The target is a DNA-binding protein from Microbacteriaceae, or possibly one domain of it.

Target sequence: MTADLRPRSQPLDYAVKDAAEAVGISPAKLEEIIRRGDVIVRWIDGKRILTVKELLAWLDALPVDKP

Starting antibody Fv, with VH and VL each numbered sequentially: VH: QVQLQESGPGLVAPSQSLSITCTVSGFSLSKKKLNWVRQPPGKGLEWLGMIDGDGTTKYNSALKSRLSISKDNSKSQVFLKMNSLHTDDTARYYCARNEYLTLAYWGQGTTVTVSS VL: DIVLTQSPASLSASVGETVTITCRASGNIGNNLAWYQQKQGKSPQLLVYYAYLLEDGVPSRFSGSGSGTQYSLKINSLQPDDFGSYYCQHNYMYPFTFGGGTKLEIK

Backbone model:
């Protein structure tokens, strides 16, 4: 029997590309937001991740109406 | 150390207006969203509305014509006003702060009774 | 507006049992669902956000699951302290709405 290689469901974190897809923006836009310091990133060794908790905290701070 | 505390009139006559104040500490109102929720005795929770850091408001669809939410950032206070009170507006009124797009911090609530 | 239909409206269970409470949304809410516990005479407390993430300090015997329009809160190994009311609430769009609640009574 092969090893159980099931895809992640209910993730706790995302790589930058996957986080951008999850929130509905381009990776380039999310990189800009990260550079501004608007969202907290974490590191697994040399890999940046965004936890779902920190993404939700960032989204919570965004304006409700279009600026 | 995030704290929210509601203060209201207790007893109000029908057809009059309700004013409740939520006093907050441990965060800035310019940065966080505040919600109002009520609970009639023995019944469930009803979301009333919110005000965001920029002052934008959203309201319960059924109550929108009677509700007004405002705030004073410098006093760390959020205000709920409800006009044209009925006895079925008798409830415990809560303020709650968002975190994670959900109502993470709650005050203890204040009871308002609408009665002749 | 999104309507949340919560079931059962009430249930009784013994200490040590496992119970599941469900919440059905009238439209897809994309995991934008929270669960709250309210003990008698107290304010609601957040248990679960984003359908499956536990709030800090919530015992691991609580878990949330679901997607789309169907969501559940599961409580393993019921304790006496778990007695009270449970509410689901969506934050998908304004206005936010709550489910009708589930009263959990411990036998």
């Amino acid at each position: 029997m092969t090893a159980d290689l099931r895809p992640r469901s209910q993730p706790l974190d995302y790589a930058v590309k996957d986080a951008a897809e999850a929130v509905g923006i381009s990776p380039a836009k999310l990189e800009e937001i990260i550079r501004r310091g608007d969202v907290i990133v974490r590191w697994i060794d040399g890999k940046r991740i965004l936890t779902v908790k920190e993404l939700l905290a960032w989204l919570d701070a965004l304006p409700v109406d279009k600026p | 150390q995030v704290q929210l505390q509601e203060s209201g009139p207790g007893l109000v006559a029908p057809s009059q207006s309700l004013s409740i104040t939520c006093t907050v500490s441990g965060f800035s109102l310019s940065k966080k969203k505040l919600n109002w929720v009520r609970q009639p005795p023995g019944k469930g929770l009803e979301w009333l509305g919110m005000i965001d850091g920029d002052g934008t408001t959203k309201y319960n669809s059924a109550l929108k014509s009677r509700l007004s939410i405002s705030k004073d950032n410098s006093k760390s206070q959020v205000f709920l006003k409800m006009n044209s009170l009925h006895t079925d507006d008798t409830a415990r009124y809560y303020c709650a702060r968002n975190e994670y797009l959900t109502l993470a911090y709650w005050g203890q609530g204040t009871t308002v009774t609408v009665s002749s | 507006d999104i309507v949340l239909t919560q079931s059962p409206a009430s249930l009784s269970a013994s200490v040590g049992e496992t119970v599941t409470i469900t919440c059905r949304a009238s439209g897809n809410i994309g995991n934008n669902l929270a669960w709250y516990q309210q003990k008698q005479g107290k304010s609601p407390q957040l248990l679960v956000y984003y359908a499956y993430l536990l709030e800090d300090g919530v015992p691991s015997r609580f878990s949330g699951s679901g997607s789309g329009t169907q969501y559940s809160l599961k409580i393993n190994s019921l304790q006496p302290d778990d007695f009270g009311s449970y509410y689901c609430q969506h934050n998908y769009m304004y206005p936010f709405t709550f489910g009708g609640g589930t009263k959990l009574e411990i036998k």

All structures and binding effects described here are inferred by computation, not observed in experiments.

The first step makes two replacements in CDR-L2 of VL, Y to A at position 50 and Y to W at position 52. VL Y50 lies against target V52 and L56, while VL Y52 rests on target Q10 and P11 and hydrogen bonds to the P11 backbone. The variant is predicted to bind far more weakly than its parent, the starting design, and is dropped. It cannot be placed reliably on the target. Alanine probably leaves a hydrophobic gap and tryptophan lacks the tyrosine hydroxyl, but their effects cannot be separated.

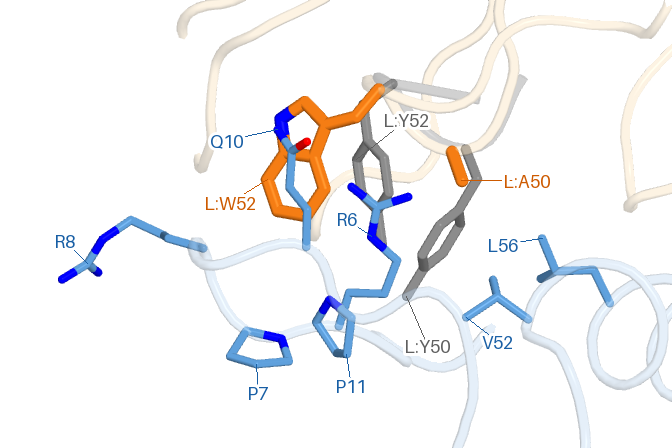
VL Y to A at position 50 and Y to W at position 52 near target Q10, P11, V52 and L56, with old side chains gray, new ones orange and target residues blue. Throughout, dashed lines are the polar contacts of just the one model drawn; the description keeps to bonds found in a majority of the models.

The next step combines D to V at VH position 52, in CDR-H2, with Y to Q at VL position 52. VH D52 touches target V64 and hydrogen bonds to its backbone, and VL Y52 holds target Q10 and P11. Computed binding goes down sharply, so the parent stays. No dependable binding geometry emerges. Valine has no hydrogen-bonding side chain and glutamine has no ring, so both loops may lose their grip.

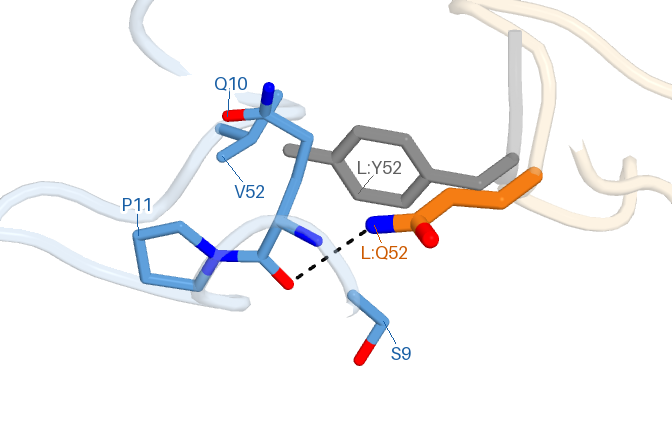
VL Y to Q at position 52, beside target Q10 and P11.

Three tyrosines now change together: Y to N at VH position 100, Y to W at VL position 52 and Y to I at VL position 94. VH Y100, in CDR-H3, covers target K53 and L56; VL Y52 covers target Q10 and P11; and VL Y94, in CDR-L3, meets target V64. This design is expected to be a weaker binder and is set aside. The asparagine keeps only L56, the tryptophan keeps only Q10, and the isoleucine has no lasting contact. The loss may be spread over all three sites.

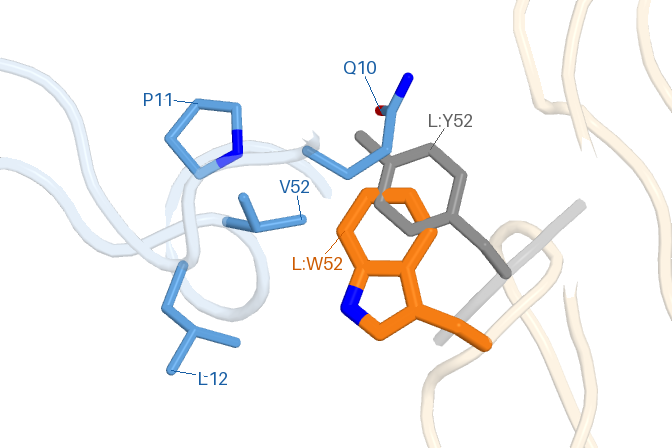
VL Y to W at position 52, with target Q10, P11, L12 and V52.

VH D52, with its hydrogen bond to the backbone of target V64, is then changed alone, D to F at position 52. The replacement is predicted to be deleterious and is not kept. Phenylalanine still touches V64 but cannot make the bond. Nearby, VH K33 gains a salt bridge to target D60 while losing its bond to the target L62 backbone. This site seems to value a polar partner for the backbone over extra hydrophobic bulk.

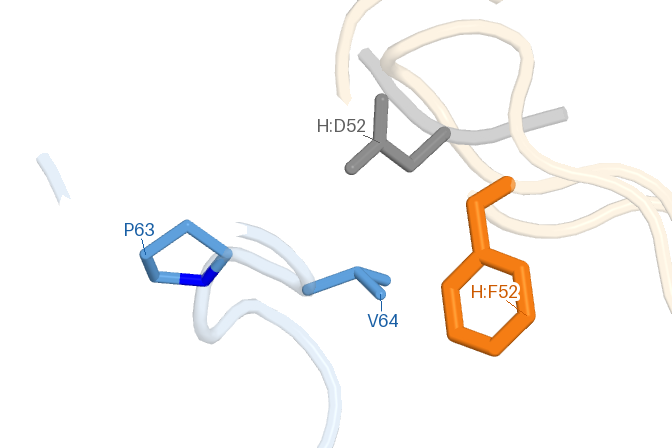
VH D to F at position 52, next to target P63 and V64.

In the VL framework, Y49 leans on target L56, and the replacement is Y to R at position 49. The variant is predicted to bind much worse, leaving the parent unchanged. Its placement on the target is uncertain. A flexible, charged side chain is probably a poor substitute for a ring against leucine.

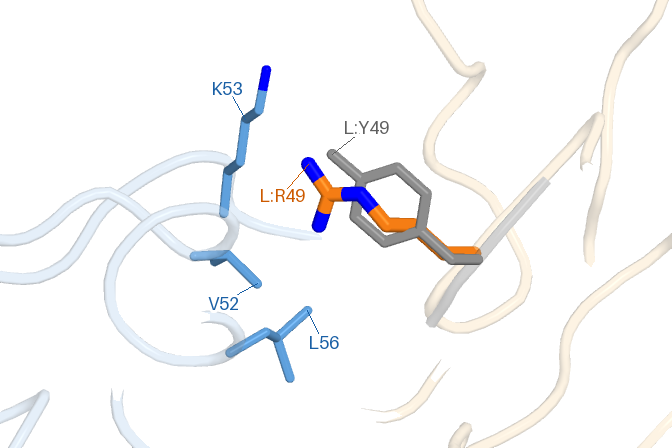
VL Y to R at position 49, laid onto the parent's pose, with target V52, K53 and L56.

Back in CDR-H2, VH T56 sits against target V64 and D65, and this step makes it T to G at position 56. The design is predicted to bind more tightly and becomes the parent. Glycine only grazes those residues, but VH M50 now meets V64 and VL Y50 hydrogen bonds to target Y14. Salt bridges from VH K58 to target D65 and from VL D56 to target K53 disappear. The contacts do not clearly explain the gain; removing the side chain may let the interface settle differently.

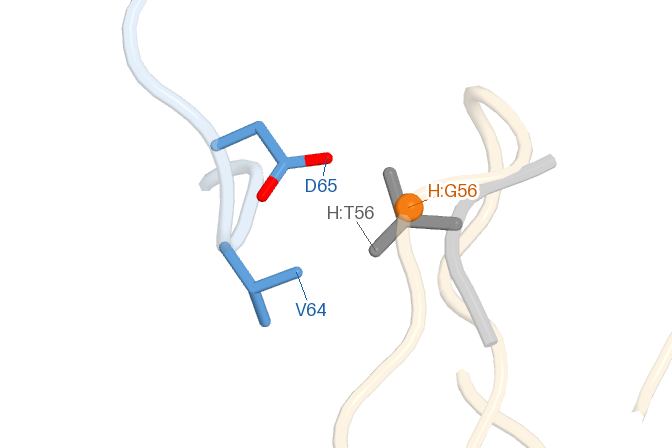
VH T to G at position 56, beside target V64 and D65.

VL D56, in CDR-L2, now only brushes target K53. Changing it, D to E at position 56, is predicted to be neutral, and the aspartate stays. Glutamate is longer but finds no steady partner, which suggests that this charge pair matters little.

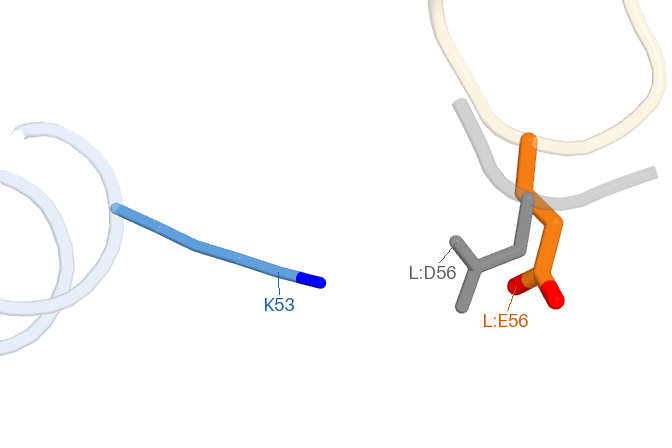
VL D to E at position 56, with target K53.

The following step combines T to H at VH position 57, L to I at VH position 101 and Y to V at VL position 52. VH T57 is marginally in contact with target V64 and D65. VH L101, in CDR-H3, lies against target L59 and D60 and bonds to D60 through its backbone, while VL Y52 holds target Q10 and P11. Computed binding falls steeply and the parent is retained. Histidine stays peripheral and isoleucine keeps the leucine's contacts, but valine loses Q10 and P11, and the bond from VL Y50 to target Y14 goes too. Losing VL Y52 is the likeliest cause, though it is not isolated.

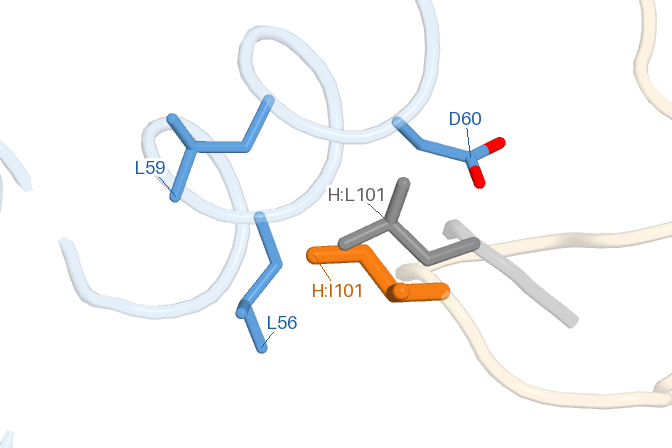
VH L to I at position 101, against target L56, L59 and D60.

VL Y49, the ring against target L56, is revisited with Y to E at position 49. The result is expected to be a far weaker binder and is discarded. Again no trustworthy complex is obtained. Since both charges fare badly, even with target K53 nearby, the position probably needs an uncharged surface against the leucine.

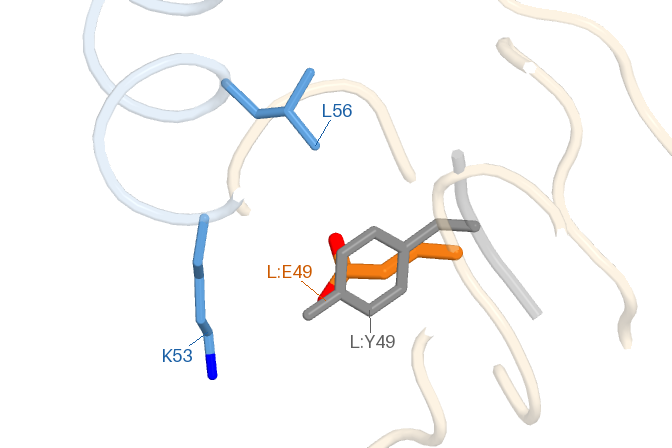
VL Y to E at position 49, near target K53 and L56.

Two VH replacements follow, G to L at position 56 and N to Y at position 98. VH G56 skims target V64 and D65, and VH N98, in CDR-H3, hydrogen bonds to target D60. The pair is predicted to be strongly deleterious, so neither is kept. The binding mode is unresolved. Both add bulk, and either crowding near V64 or loss of the asparagine's bond could be responsible.

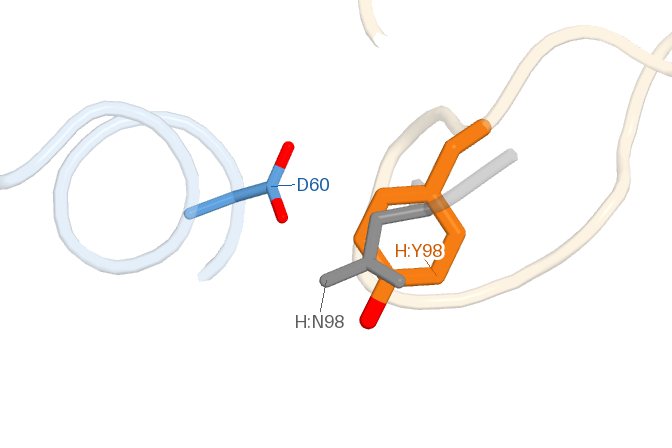
VH N to Y at position 98, with target D60.

The next step pairs G to K at VL position 30 with L to F at VL position 53. VL G30, in CDR-L1, has no regular contact, and VL L53, in CDR-L2, touches target V52. Computed binding goes up, and both are carried forward. Phenylalanine spans target L12, V52 and K53, while lysine just reaches target E21 and A22. VH Y100 also picks up target A57. The broader ring plausibly fills the hydrophobic patch better, although the lysine may contribute near the acidic E21.

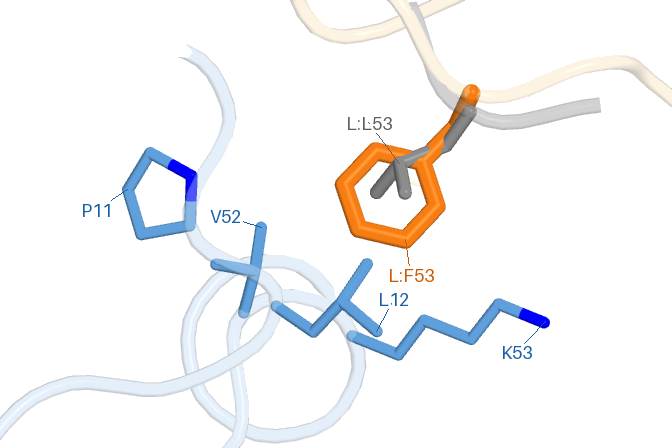
VL L to F at position 53, among target P11, L12, V52 and K53.

Neither VH G53, in CDR-H2, nor VL F96, in CDR-L3, steadily contacts the target. They are replaced together, G to Q at VH position 53 and F to L at VL position 96. The variant is predicted to bind about as well as the parent, which stays. Glutamine bonds to the backbone of target D60 and leucine finds no partner, while VH L101 loses its own bond to D60. The gain and loss may cancel.

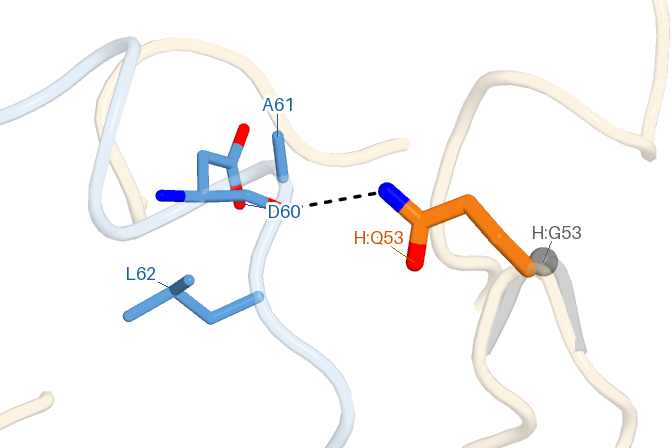
VH G to Q at position 53, near target D60, A61 and L62.

Another step makes K to R at VH position 58, E to H at VH position 99 and F to Y at VL position 96. VH K58, in CDR-H2, touches target V64; VH E99, in CDR-H3, lies at the edge of target D60; and VL F96 has no stable contact. This design is predicted to bind better and takes over as the parent. Arginine keeps the V64 contact, bonds to its backbone and forms a salt bridge with target D65, as its broad guanidinium group allows. Histidine remains marginal but removes an acid near D60, and tyrosine makes no steady contact. VL K30 also bonds to the target E21 backbone. Arginine offers the clearest explanation, but cannot be credited alone.

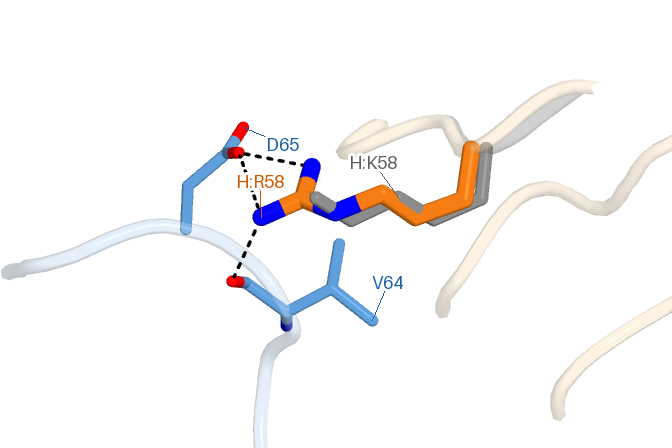
VH K to R at position 58, with target V64 and D65.

VL Y94 lies against target V64, and the replacement is Y to F at position 94. Computed binding is essentially unchanged, so tyrosine remains. Phenylalanine keeps the contact, suggesting that the hydroxyl is dispensable. The bond from VL K30 to target E21 is lost at little apparent cost.

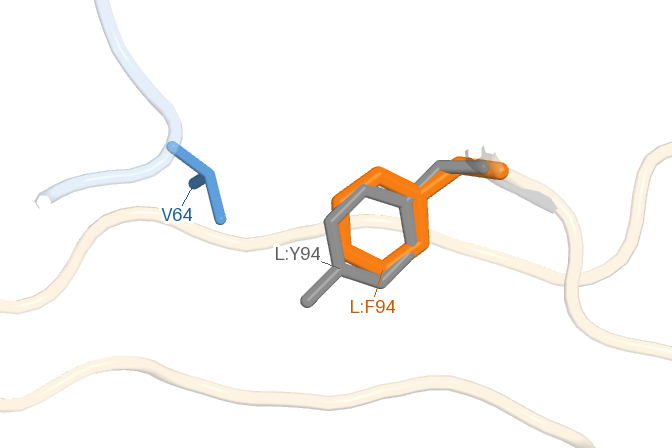
VL Y to F at position 94, against target V64.

Next come L to V at VH position 101 and Y to H at VL position 52. VH L101 contacts target L59 and D60, and VL Y52 contacts target Q10 and P11. The variant is predicted to bind much more weakly and is not adopted. Valine keeps its neighbors but loses the backbone bond to D60. Histidine keeps Q10 but loses P11, and a bond from the VL G64 backbone to target Q10 also goes. Both smaller side chains may loosen the fit.

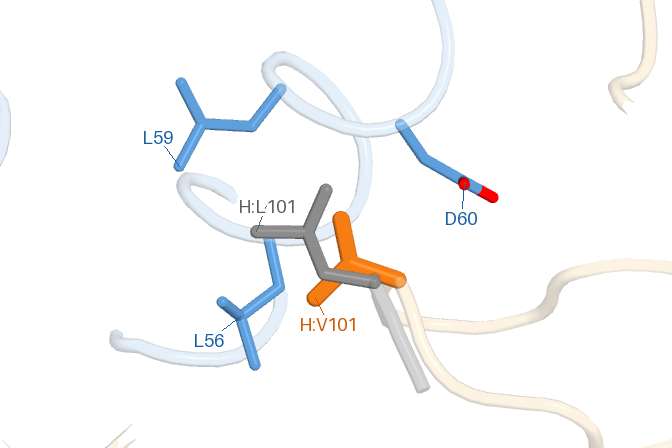
VH L to V at position 101, with target L56, L59 and D60.

In CDR-H1, VH K33 hydrogen bonds to the backbone of target D60 and L62. The change K to R at position 33 is predicted to be neutral, and lysine is retained. Arginine keeps those bonds and adds one to the target L59 backbone. The extra contact brings no evident advantage, so either basic side chain seems to serve.

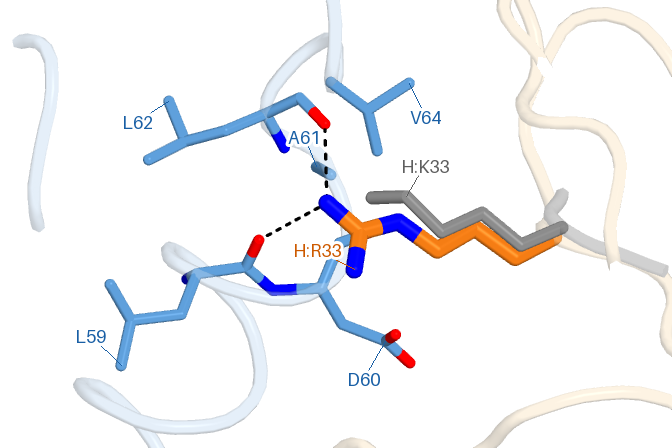
VH K to R at position 33, with target L59, D60, L62 and V64.

The best design overall carries G56, R58 and H99 in VH and K30, F53 and Y96 in VL. It is predicted to bind far more tightly than the starting design, with a confidently modelled interface.

Final sequence: VH: QVQLQESGPGLVAPSQSLSITCTVSGFSLSKKKLNWVRQPPGKGLEWLGMIDGDGGTRYNSALKSRLSISKDNSKSQVFLKMNSLHTDDTARYYCARNHYLTLAYWGQGTTVTVSS VL: DIVLTQSPASLSASVGETVTITCRASGNIKNNLAWYQQKQGKSPQLLVYYAYFLEDGVPSRFSGSGSGTQYSLKINSLQPDDFGSYYCQHNYMYPYTFGGGTKLEIK

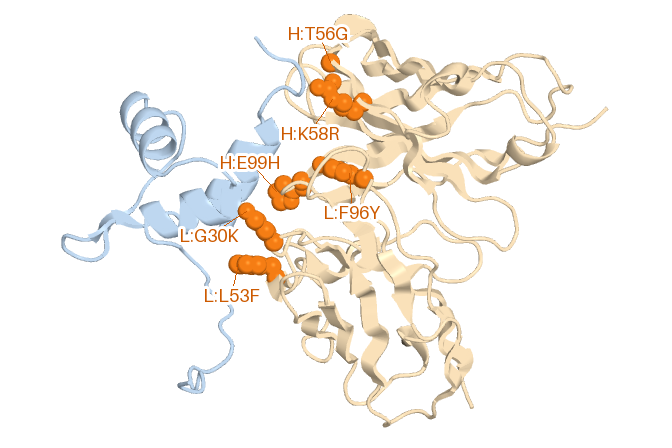
The whole final complex, with the target pale blue, the binder pale orange and side chains that differ from the start as orange spheres.

The predictions favor aromatic and hydrophobic cover for the target helix from V52 to L59, supplied by VL Y49, Y50 and F53 and VH Y100 and L101. They also favor tyrosine at VL position 52 against target Q10 and P11. Every variant lacking it is predicted to bind worse, though each carries other replacements.

Target D60 through D65 calls for polar partners: a basic side chain at VH position 33, VH N98 for D60, and VH D52 for the V64 backbone. The favored design adds VH R58 for target D65, leaves glycine at VH position 56, and has VH M50 and a ring at VL position 94 against target V64. The predictions argue against a charge at VL position 49, a hydrophobic residue at VH position 52, and shrinking the rings on the target's hydrophobic face. An added hydrogen bond does not by itself ensure better computed binding.